# Nanobody designs against a Bacillus cereus group DUF2606 protein

The target was a DUF2606 domain-containing protein from the Bacillus cereus group.

Target sequence: MSSCIANNEENASKVGNPITFYVQNKEKQPIKDFEIMLIKDESPGPSKEIVISIGKTNQEGKFIWETPRKGKYIILLPNNEKKAIVINDRNIAELITINVN

Starting nanobody (VHH), numbered sequentially rather than by an antibody scheme: EVQLVESGGGQVETGGSLRLSCQASGSISSLKAMAWFRQRPGKEREFVATIFRIGGLTTYGSSVKGRFTISRDNAKSTVYLQMNSLKPEDTAVYYCYAKSSVGDSWGQGTQVTVSS

Modelled complex:
């Protein structure tokens, strides 16, 4: 129907819905300028651990990843912790809360 | 289950304003977020705005940020989309969406038409 569909049918199906990040301290106060970093998990295949910075939180502790590509990712958390996420068609109005101790 | 009823669509001239409403009913205590999406003619559905239960956090698509405002009236279980400075490219069917712990729901959509 649209030219985007004709040219990017496979690529259009690979774009997920926006993901909202909210970052707070243990007192539940927002953290500004927190850099959201992740690794795209491209398993199976040769291991590649490329860290991607997708942006920083604003004064309200928020960051929106507006057009994420579908796939598996590992979010890098404080204290060398990690959280796996999968972005697919079911991630609608998704909120990921990051707690910093 | 959560049921959604949209209203407030219509025709307006460029530069005008409209306010959409989406009333939720059913298992509304389990709601986590409500959002608006739209589908412009010949385009894929695209994100417009979300309001989350936690903290009343809001997020906006880049094409509408600064012009549209999402808000919630908890007493009425209703989410609003205030659309200001409307442009012909805002012409679309607008869909309400609700995310809950028991499942997701979509409204049937309301048409917004912005004429030159």
């Amino acid at each position: 129907m649209s030219s985007c569909i004709a040219n990017n049918e496979e690529n259009a199906s690979k774009v997920g819905n926006p993901i909202t990040f909210y970052v707070q301290n243990k007192e539940k106060q927002p953290i500004k300028d927190f850099e959201i970093m992740l690794i795209k998990d491209e398993s199976p295949g040769p291991s590649k651990e490329i860290v991607i910075s997708i942006g920083k939180t604003n004064q309200e502790g928020k960051f929106i990843w507006e057009t994420p590509r579908k796939g598996k990712y590992i979010i890098l958390l404080p204290n060398n912790e990690k959280k796996a996420i999968v972005i697919n068609d079911r991630n609608i109005a998704e909120l990921i809360t990051i707690n910093v101790n | 289950e959560v049921q959604l009823v949209e209203s407030g669509g219509g025709q307006v001239e460029t530069g005008g304003s409209l306010r959409l409403s989406c009333q939720a009913s059913g298992s509304i205590s389990s709601l986590k977020a409500m959002a608006w999406f739209r589908q412009r003619p010949g385009k894929e559905r695209e994100f417009v705005a979300t309001i989350f239960r936690i903290g009343g956090l809001t997020t906006y698509g880049s094409s509408v940020k600064g012009r549209f405002t999402i808000s919630r009236d908890n007493a009425k279980s209703t989410v609003y989309l205030q659309m200001n400075s409307l442009k012909p490219e805002d012409t679309a069917v607008y869909y309400c969406y609700a995310k809950s712990s028991v499942g997701d729901s979509w409204g049937q959509g309301t048409q917004v038409t912005v004429s030159s």

All structures and outcomes below were predicted by computation, and none was tested experimentally.

## Design 1: D104Y

D104Y, in the binder's CDR3, was predicted to be deleterious. Neither the original aspartate nor the tyrosine kept up any contact with the target. The mutation exchanged a small, charged side chain for a large aromatic one without giving the ring a partner, although the contacts did not explain why this should be a loss. The starting nanobody remained the incumbent, the best design so far.

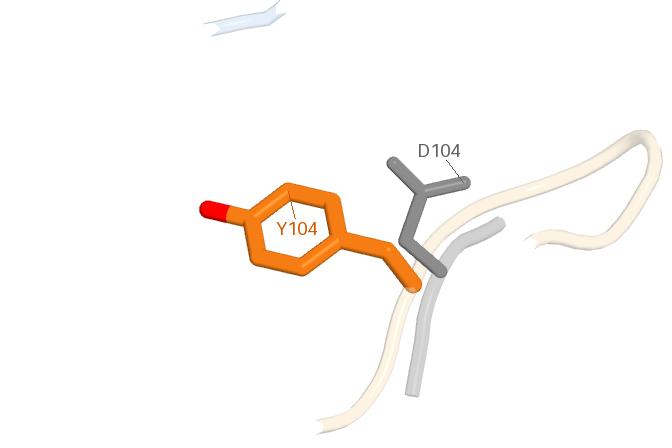
D104Y, with the old side chain in gray and the new one in orange; target residues, blue in the close-ups, are too distant to be drawn here. Throughout, dashed lines are the polar contacts of just the one model drawn; the text follows the consensus of the predictions, so the two can differ.

## Design 2: Y97G

Y97G, at the base of CDR3, was expected to enhance affinity. The tyrosine had rested against I92 and A93 in a target loop, whereas the glycine only grazed I92. Elsewhere in the binder, framework residue F37 lost touch with I92 and K99 gave up its hydrogen bond to the I92 backbone, while D104 came into contact with that same target residue.

A predicted gain from removing an interface side chain suggested that the ring had been crowding the target loop, and that its removal let the loop settle differently against CDR3. Y97G was carried forward in the new incumbent.

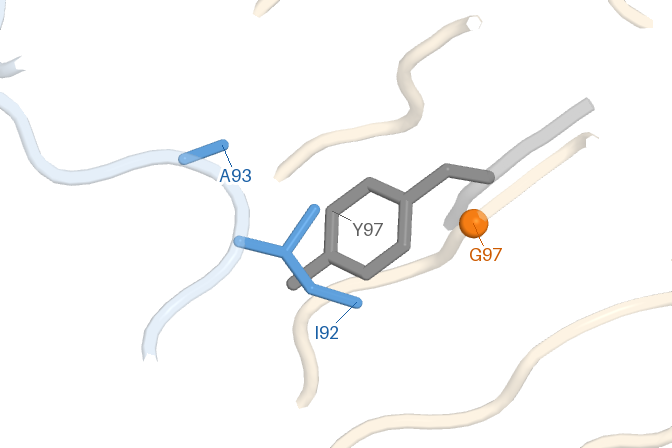
Y97G, with target residues I92 and A93.

## Design 3: K32L

K32L, in CDR1, was predicted to be neutral. Lysine and leucine both stayed clear of the target, so replacing a positive charge with a hydrophobic group here probably had little bearing on the interface. The incumbent kept K32.

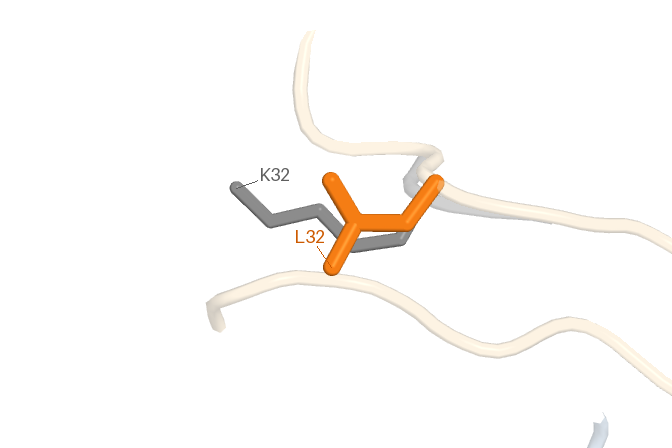
K32L, with no target residue near enough to be drawn.

## Design 4: D104L

D104L produced a large predicted loss. The incumbent's aspartate lay against target I92, and leucine might have seemed a natural partner for that hydrophobic side chain. However, the mutant could not be placed on the target with confidence, leaving no reliable contacts to interpret. The mutation was dropped.

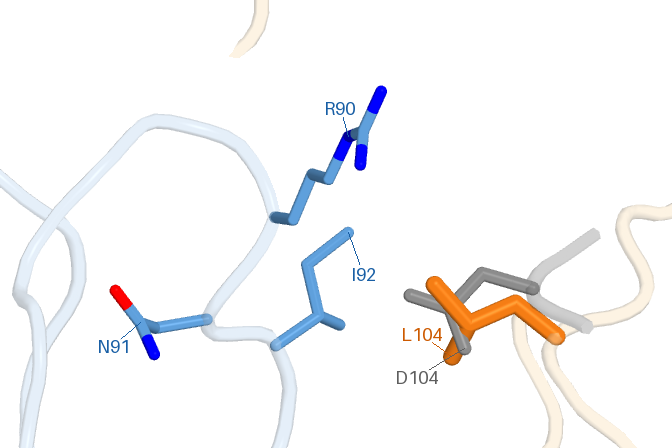
D104L, with target residues R90, N91 and I92.

## Design 5: D104I

With D104I, predicted binding was much weaker. Isoleucine preserved the aspartate's contact with target I92 and also reached R90, but binder K99 came away from target A93. Although I92 is hydrophobic, its neighbors R90 and N91 are polar, and a side chain unable to form hydrogen bonds may have been a poor match for this stretch of loop. D104 stayed in the incumbent.

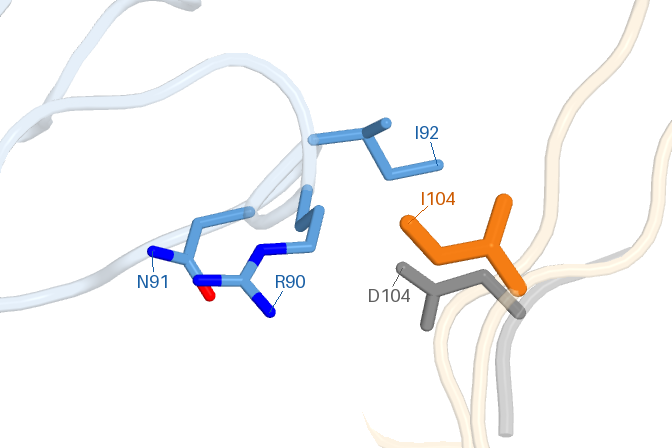
D104I, with target residues R90, N91 and I92 and the old binder overlaid on the new pose.

## Design 6: L57W

L57W, in CDR2, was expected to reduce affinity. The leucine had sat against Y22 and K62 on the target's strands. Tryptophan touched both and extended to L95, but the adjacent binder residues were displaced from their partners: T58 lost its backbone hydrogen bond to target K62, and T59 no longer met target T20. The bulky indole probably gained its extra reach by disturbing the close fit of this CDR2 segment. The incumbent retained leucine.

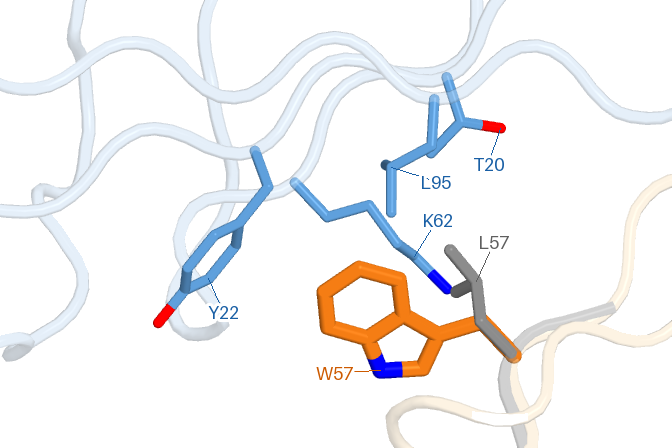
L57W, with target residues T20, Y22, K62 and L95 and the old binder overlaid on the new pose.

## Design 7: D104M

The D104M design was predicted to bind far more weakly. Methionine lay against target I92 as aspartate had, binder F37 regained its contact with I92, and binder K99 again formed a hydrogen bond to the I92 backbone. These added contacts did not account for the loss. Flexible methionine had now fared as poorly as branched leucine and isoleucine, which pointed to the missing polar group as a likelier cause than any one shape. The incumbent was unchanged.

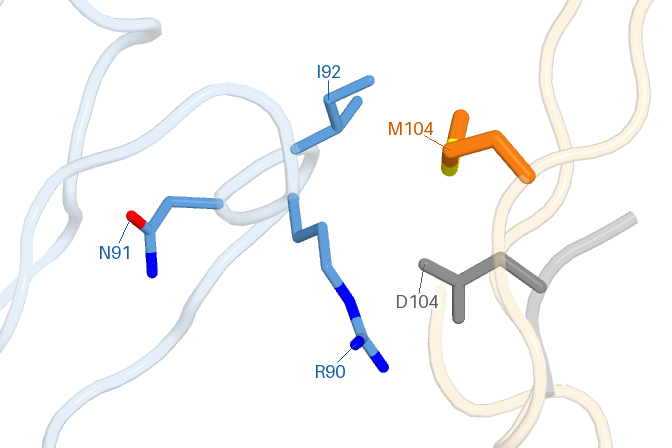
D104M, with target residues R90, N91 and I92.

## Design 8: I54L

I54L, in CDR2, left predicted binding essentially unchanged. The isoleucine had no persistent contact with the target, and the leucine merely brushed target L95 and T97. Swapping hydrophobic isomers at the rim of the interface apparently buried too little new surface to matter. I54 was kept.

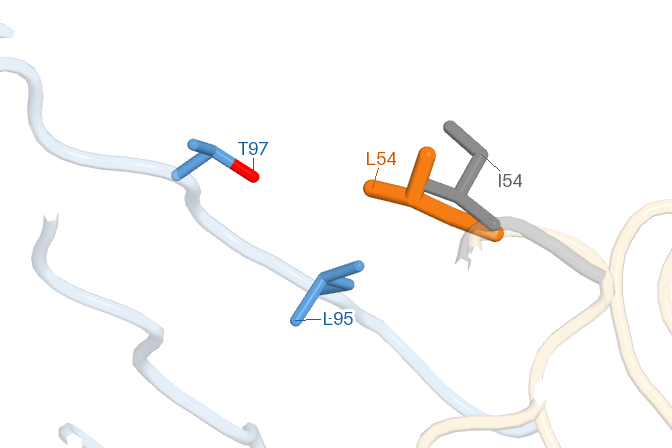
I54L, with target residues L95 and T97.

## Design 9: F52H

F52H, also in CDR2, was predicted to be strongly deleterious. The phenyl ring had spanned target T20, A93 and L95, bridging strand and loop residues. Histidine held on to L95 alone, and binder K99 also lost contact with A93. The imidazole, smaller and more polar than a phenyl ring, seemed unable to cover this largely nonpolar patch. The incumbent kept F52.

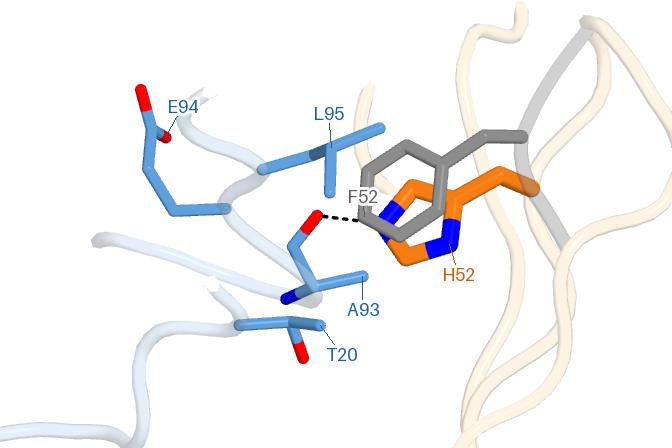
F52H, with target residues T20, A93, E94 and L95.

## Design 10: F52Y

Predicted affinity was about the same with F52Y. Tyrosine preserved the phenylalanine's contacts with target T20, A93 and L95, and added hydrogen bonds to T20 and to the backbone of A93 and E94. Binder D104 also gained a hydrogen bond to the target's I92 backbone, while binder L57 slipped off target Y22.

Keeping the six-membered ring appeared sufficient to preserve the fit. The new hydrogen bonds may have done no more than offset the lost Y22 contact and the cost of stripping water from the hydroxyl. F52Y was not carried forward.

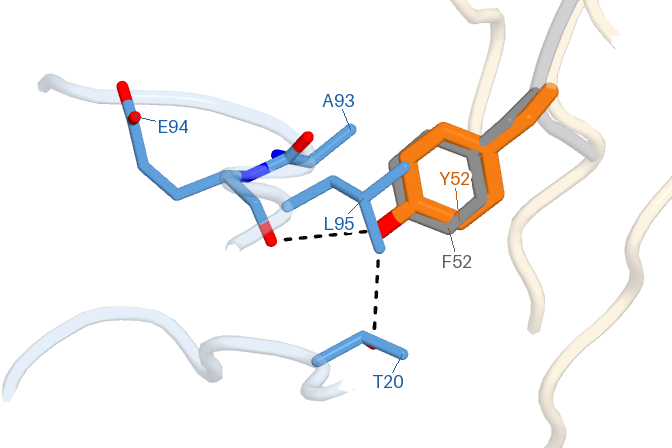
F52Y, with target residues T20, A93, E94 and L95.

## Design 11: K99W

K99W, in CDR3, gave a predicted loss. The lysine had lain against target A93 and formed a salt bridge with E94. Tryptophan touched N91, A93 and E94 and made a hydrogen bond to N91, but could not supply the positive charge. Elsewhere, binder F37 met target I92, binder F47 met target E66, and binder D104 formed a hydrogen bond to the N91 backbone, while binder L57 separated from target K62.

The broader contact evidently did not compensate for what was given up, most plausibly the charge pairing with E94. K99 remained in the incumbent.

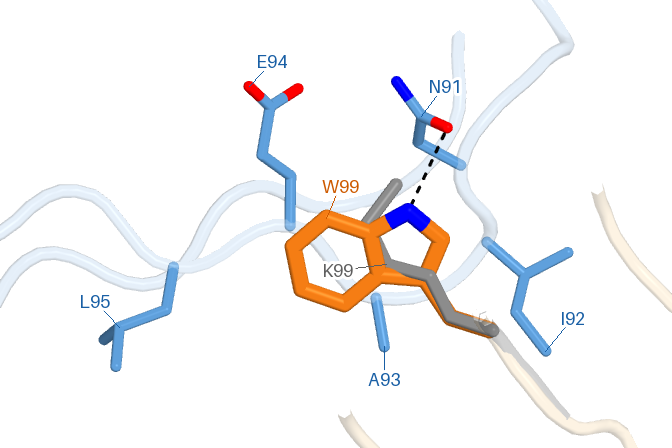
K99W, with target residues N91, I92, A93, E94 and L95 and the old binder overlaid on the new pose.

## Design 12: F52L

F52L was expected to reduce affinity sharply. The incumbent's ring covered target T20, A93 and L95, but with leucine no dependable binding arrangement emerged. Since leucine is also hydrophobic, the result suggested that this site needed the breadth and flat face of the ring as well as its nonpolar character. The mutation was discarded.

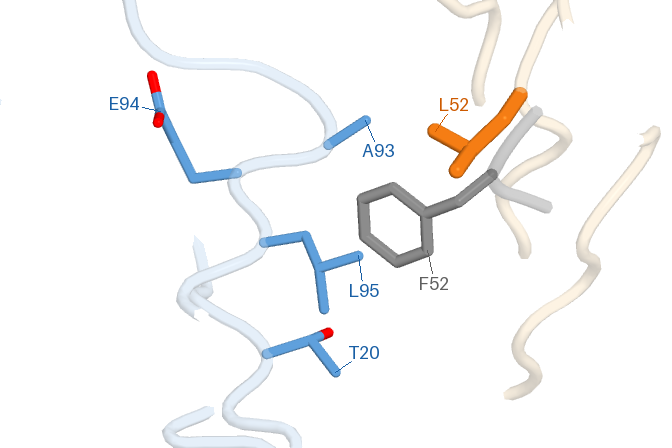
F52L, with target residues T20, A93, E94 and L95.

## Design 13: G55L

G55L, in CDR2, was predicted to be beneficial. The glycine had made no lasting contact with the target, whereas leucine reached the aromatic ring of target Y22. Its binder neighbor I54 settled against target L95, and in CDR3, D104 gained a hydrogen bond to the target's I92 backbone.

Adding a hydrophobic side chain where there had been none probably extended the nonpolar contact over Y22 and L95 without dislodging the rest of CDR2. This design, carrying Y97G and G55L, became the incumbent.

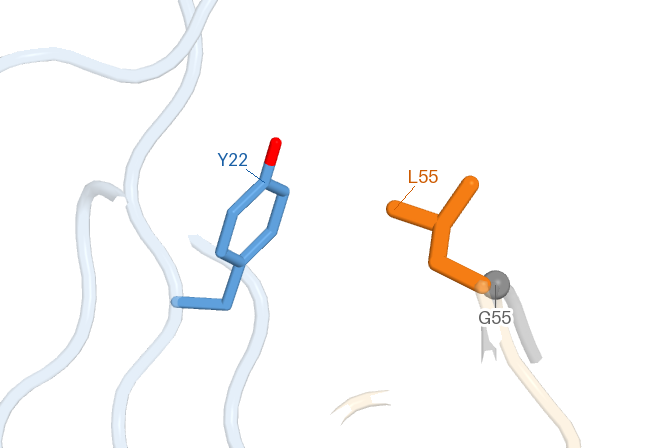
G55L, with target residue Y22.

## Design 14: F52V

For F52V, the predicted loss was large. In the new incumbent, phenylalanine contacted target T20, A93, E94 and L95, but the valine mutant's position on the target was too uncertain to analyze. Short, branched valine presumably left much of the ring's space empty, in keeping with the histidine and leucine results. F52 was retained.

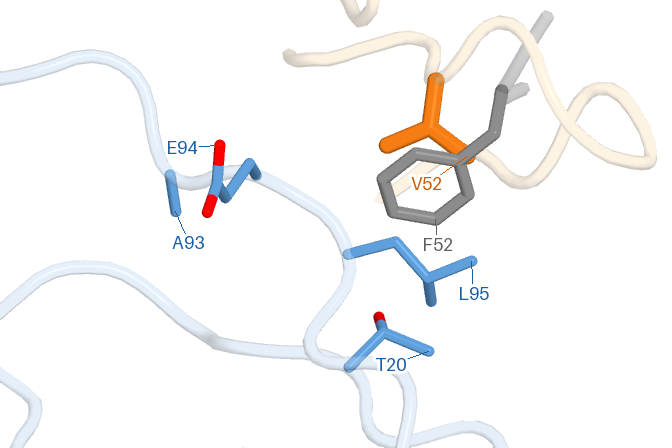
F52V, with target residues T20, A93, E94 and L95.

## Design 15: L57W

L57W, now made alongside G55L, was predicted to bind more weakly than the incumbent. Leucine had contacted target Y22, K62 and L95. Tryptophan kept Y22 and K62, exchanged L95 for T20, and formed a hydrogen bond to target E60. Meanwhile, binder F47 lost target I64, I54 lost L95, and L55 lost Y22.

The contacts that had arrived with G55L in CDR2 were thus undone. In both backgrounds, tryptophan found new partners while its neighbors lost theirs, suggesting that it was too large for this position. The incumbent kept L57.

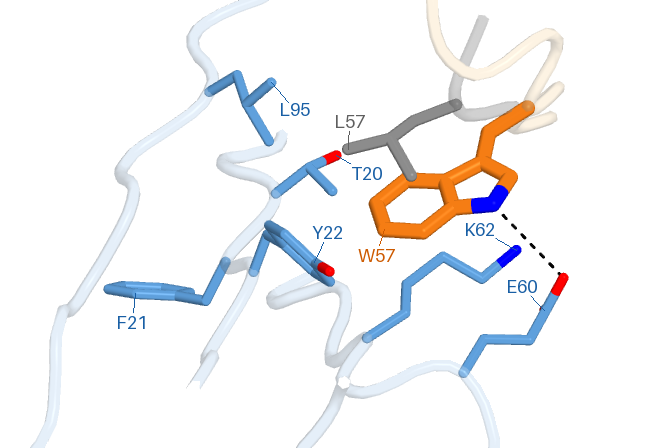
L57W, with target residues T20, F21, Y22, E60, K62 and L95.

## Design 16: T58P

Predicted binding was far weaker with T58P, in CDR2. The threonine's backbone had formed a hydrogen bond to target K62, while proline made no sustained target contact. Binder L57 took up a backbone hydrogen bond to K62 but lost target Y22, and binder L55 gained contact with target L95. In CDR3, K99 left target A93 and D104 lost its hydrogen bond to the I92 backbone.

Proline lacks a backbone NH and restricts the chain's conformation. Either property could have upset the alignment of CDR2 with the target strand, with effects spreading to CDR3. The mutation was not kept.

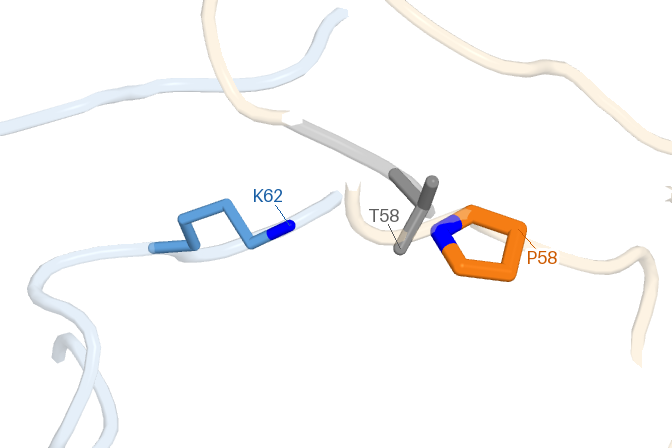
T58P, with target residue K62.

## Design 17: D104Y

D104Y, this time made on the incumbent carrying Y97G and G55L, gave a predicted gain. The aspartate had touched target I92 and formed a hydrogen bond to its backbone. Tyrosine lay against both N91 and I92 and made hydrogen bonds to N91 and E94. Binder F37 returned to I92, and binder K99 shifted its nonpolar contact from I92 to E94.

Tyrosine offered a ring to cover the loop along with a polar group, which leucine, isoleucine and methionine lacked. Yet in the starting nanobody, the same mutation had made no stable contact and was a predicted loss. Y97G was the likelier cause of the difference, because it first brought position 104 against the target, but D104Y was never tested with either Y97G or G55L alone. This design became the incumbent.

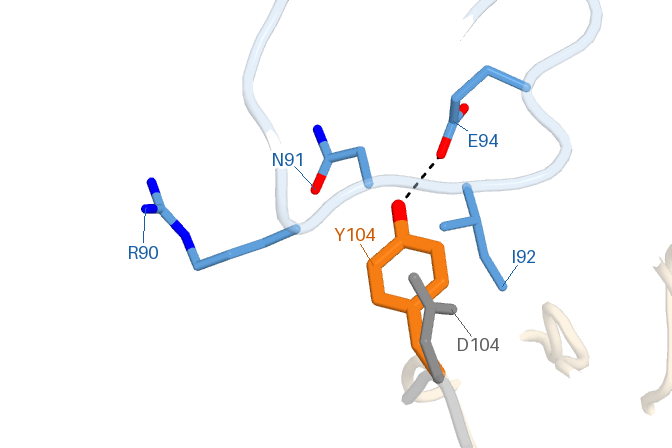
D104Y, with target residues R90, N91, I92 and E94.

## The best design

The best design combined G55L, Y97G and D104Y. It was predicted to bind much more tightly than the starting nanobody, and its interface was modelled with confidence.

Final sequence: EVQLVESGGGQVETGGSLRLSCQASGSISSLKAMAWFRQRPGKEREFVATIFRILGLTTYGSSVKGRFTISRDNAKSTVYLQMNSLKPEDTAVYYCGAKSSVGYSWGQGTQVTVSS

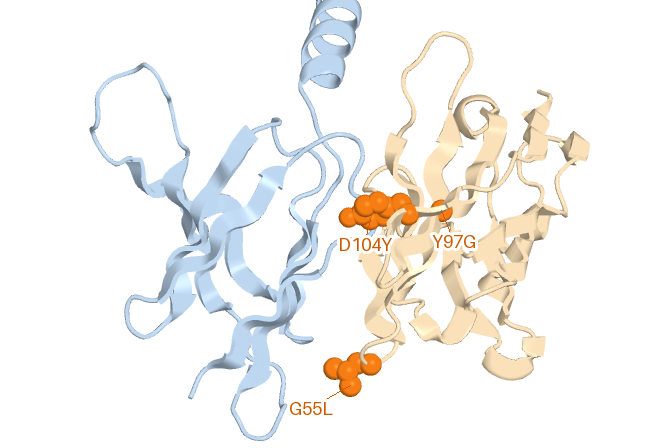
The whole final complex, with the target in pale blue, the binder in pale orange and the side chains that differ from the start as orange spheres.

## What the predictions favored for this target

On the target's strands, the predictions favored close, mostly hydrophobic coverage by CDR2. Binder position 52 needed a six-membered aromatic ring over target T20, A93, E94 and L95: phenylalanine or tyrosine served, while histidine, leucine and valine gave large predicted losses. Leucine suited position 55, against target Y22, and position 57, against Y22, K62 and L95. Position 54 accepted isoleucine or leucine, and position 58 appeared to need a backbone able to hydrogen bond with target K62.

At the target loop from N91 to E94, the predictions favored space, charge and mixed polar and aromatic character in CDR3. That meant glycine over tyrosine at binder position 97, lysine at 99 to pair with target E94, and, with G55L and Y97G in place, tyrosine at 104.

Other binder residues completed the modelled interface, though their preferences were not tested. F37 met target N17 and I92, F47 met P18 and I64, T50 met A93, T59 met T20 and I64, and W106 met I92, while S62 hydrogen bonded to target E66.

The predictions argued against tryptophan at binder positions 57 and 99, proline at 58, and leucine, isoleucine or methionine at 104. Extra contacts alone did not ensure a predicted gain, particularly when they came at the expense of a salt bridge, a backbone hydrogen bond or a neighbor's fit.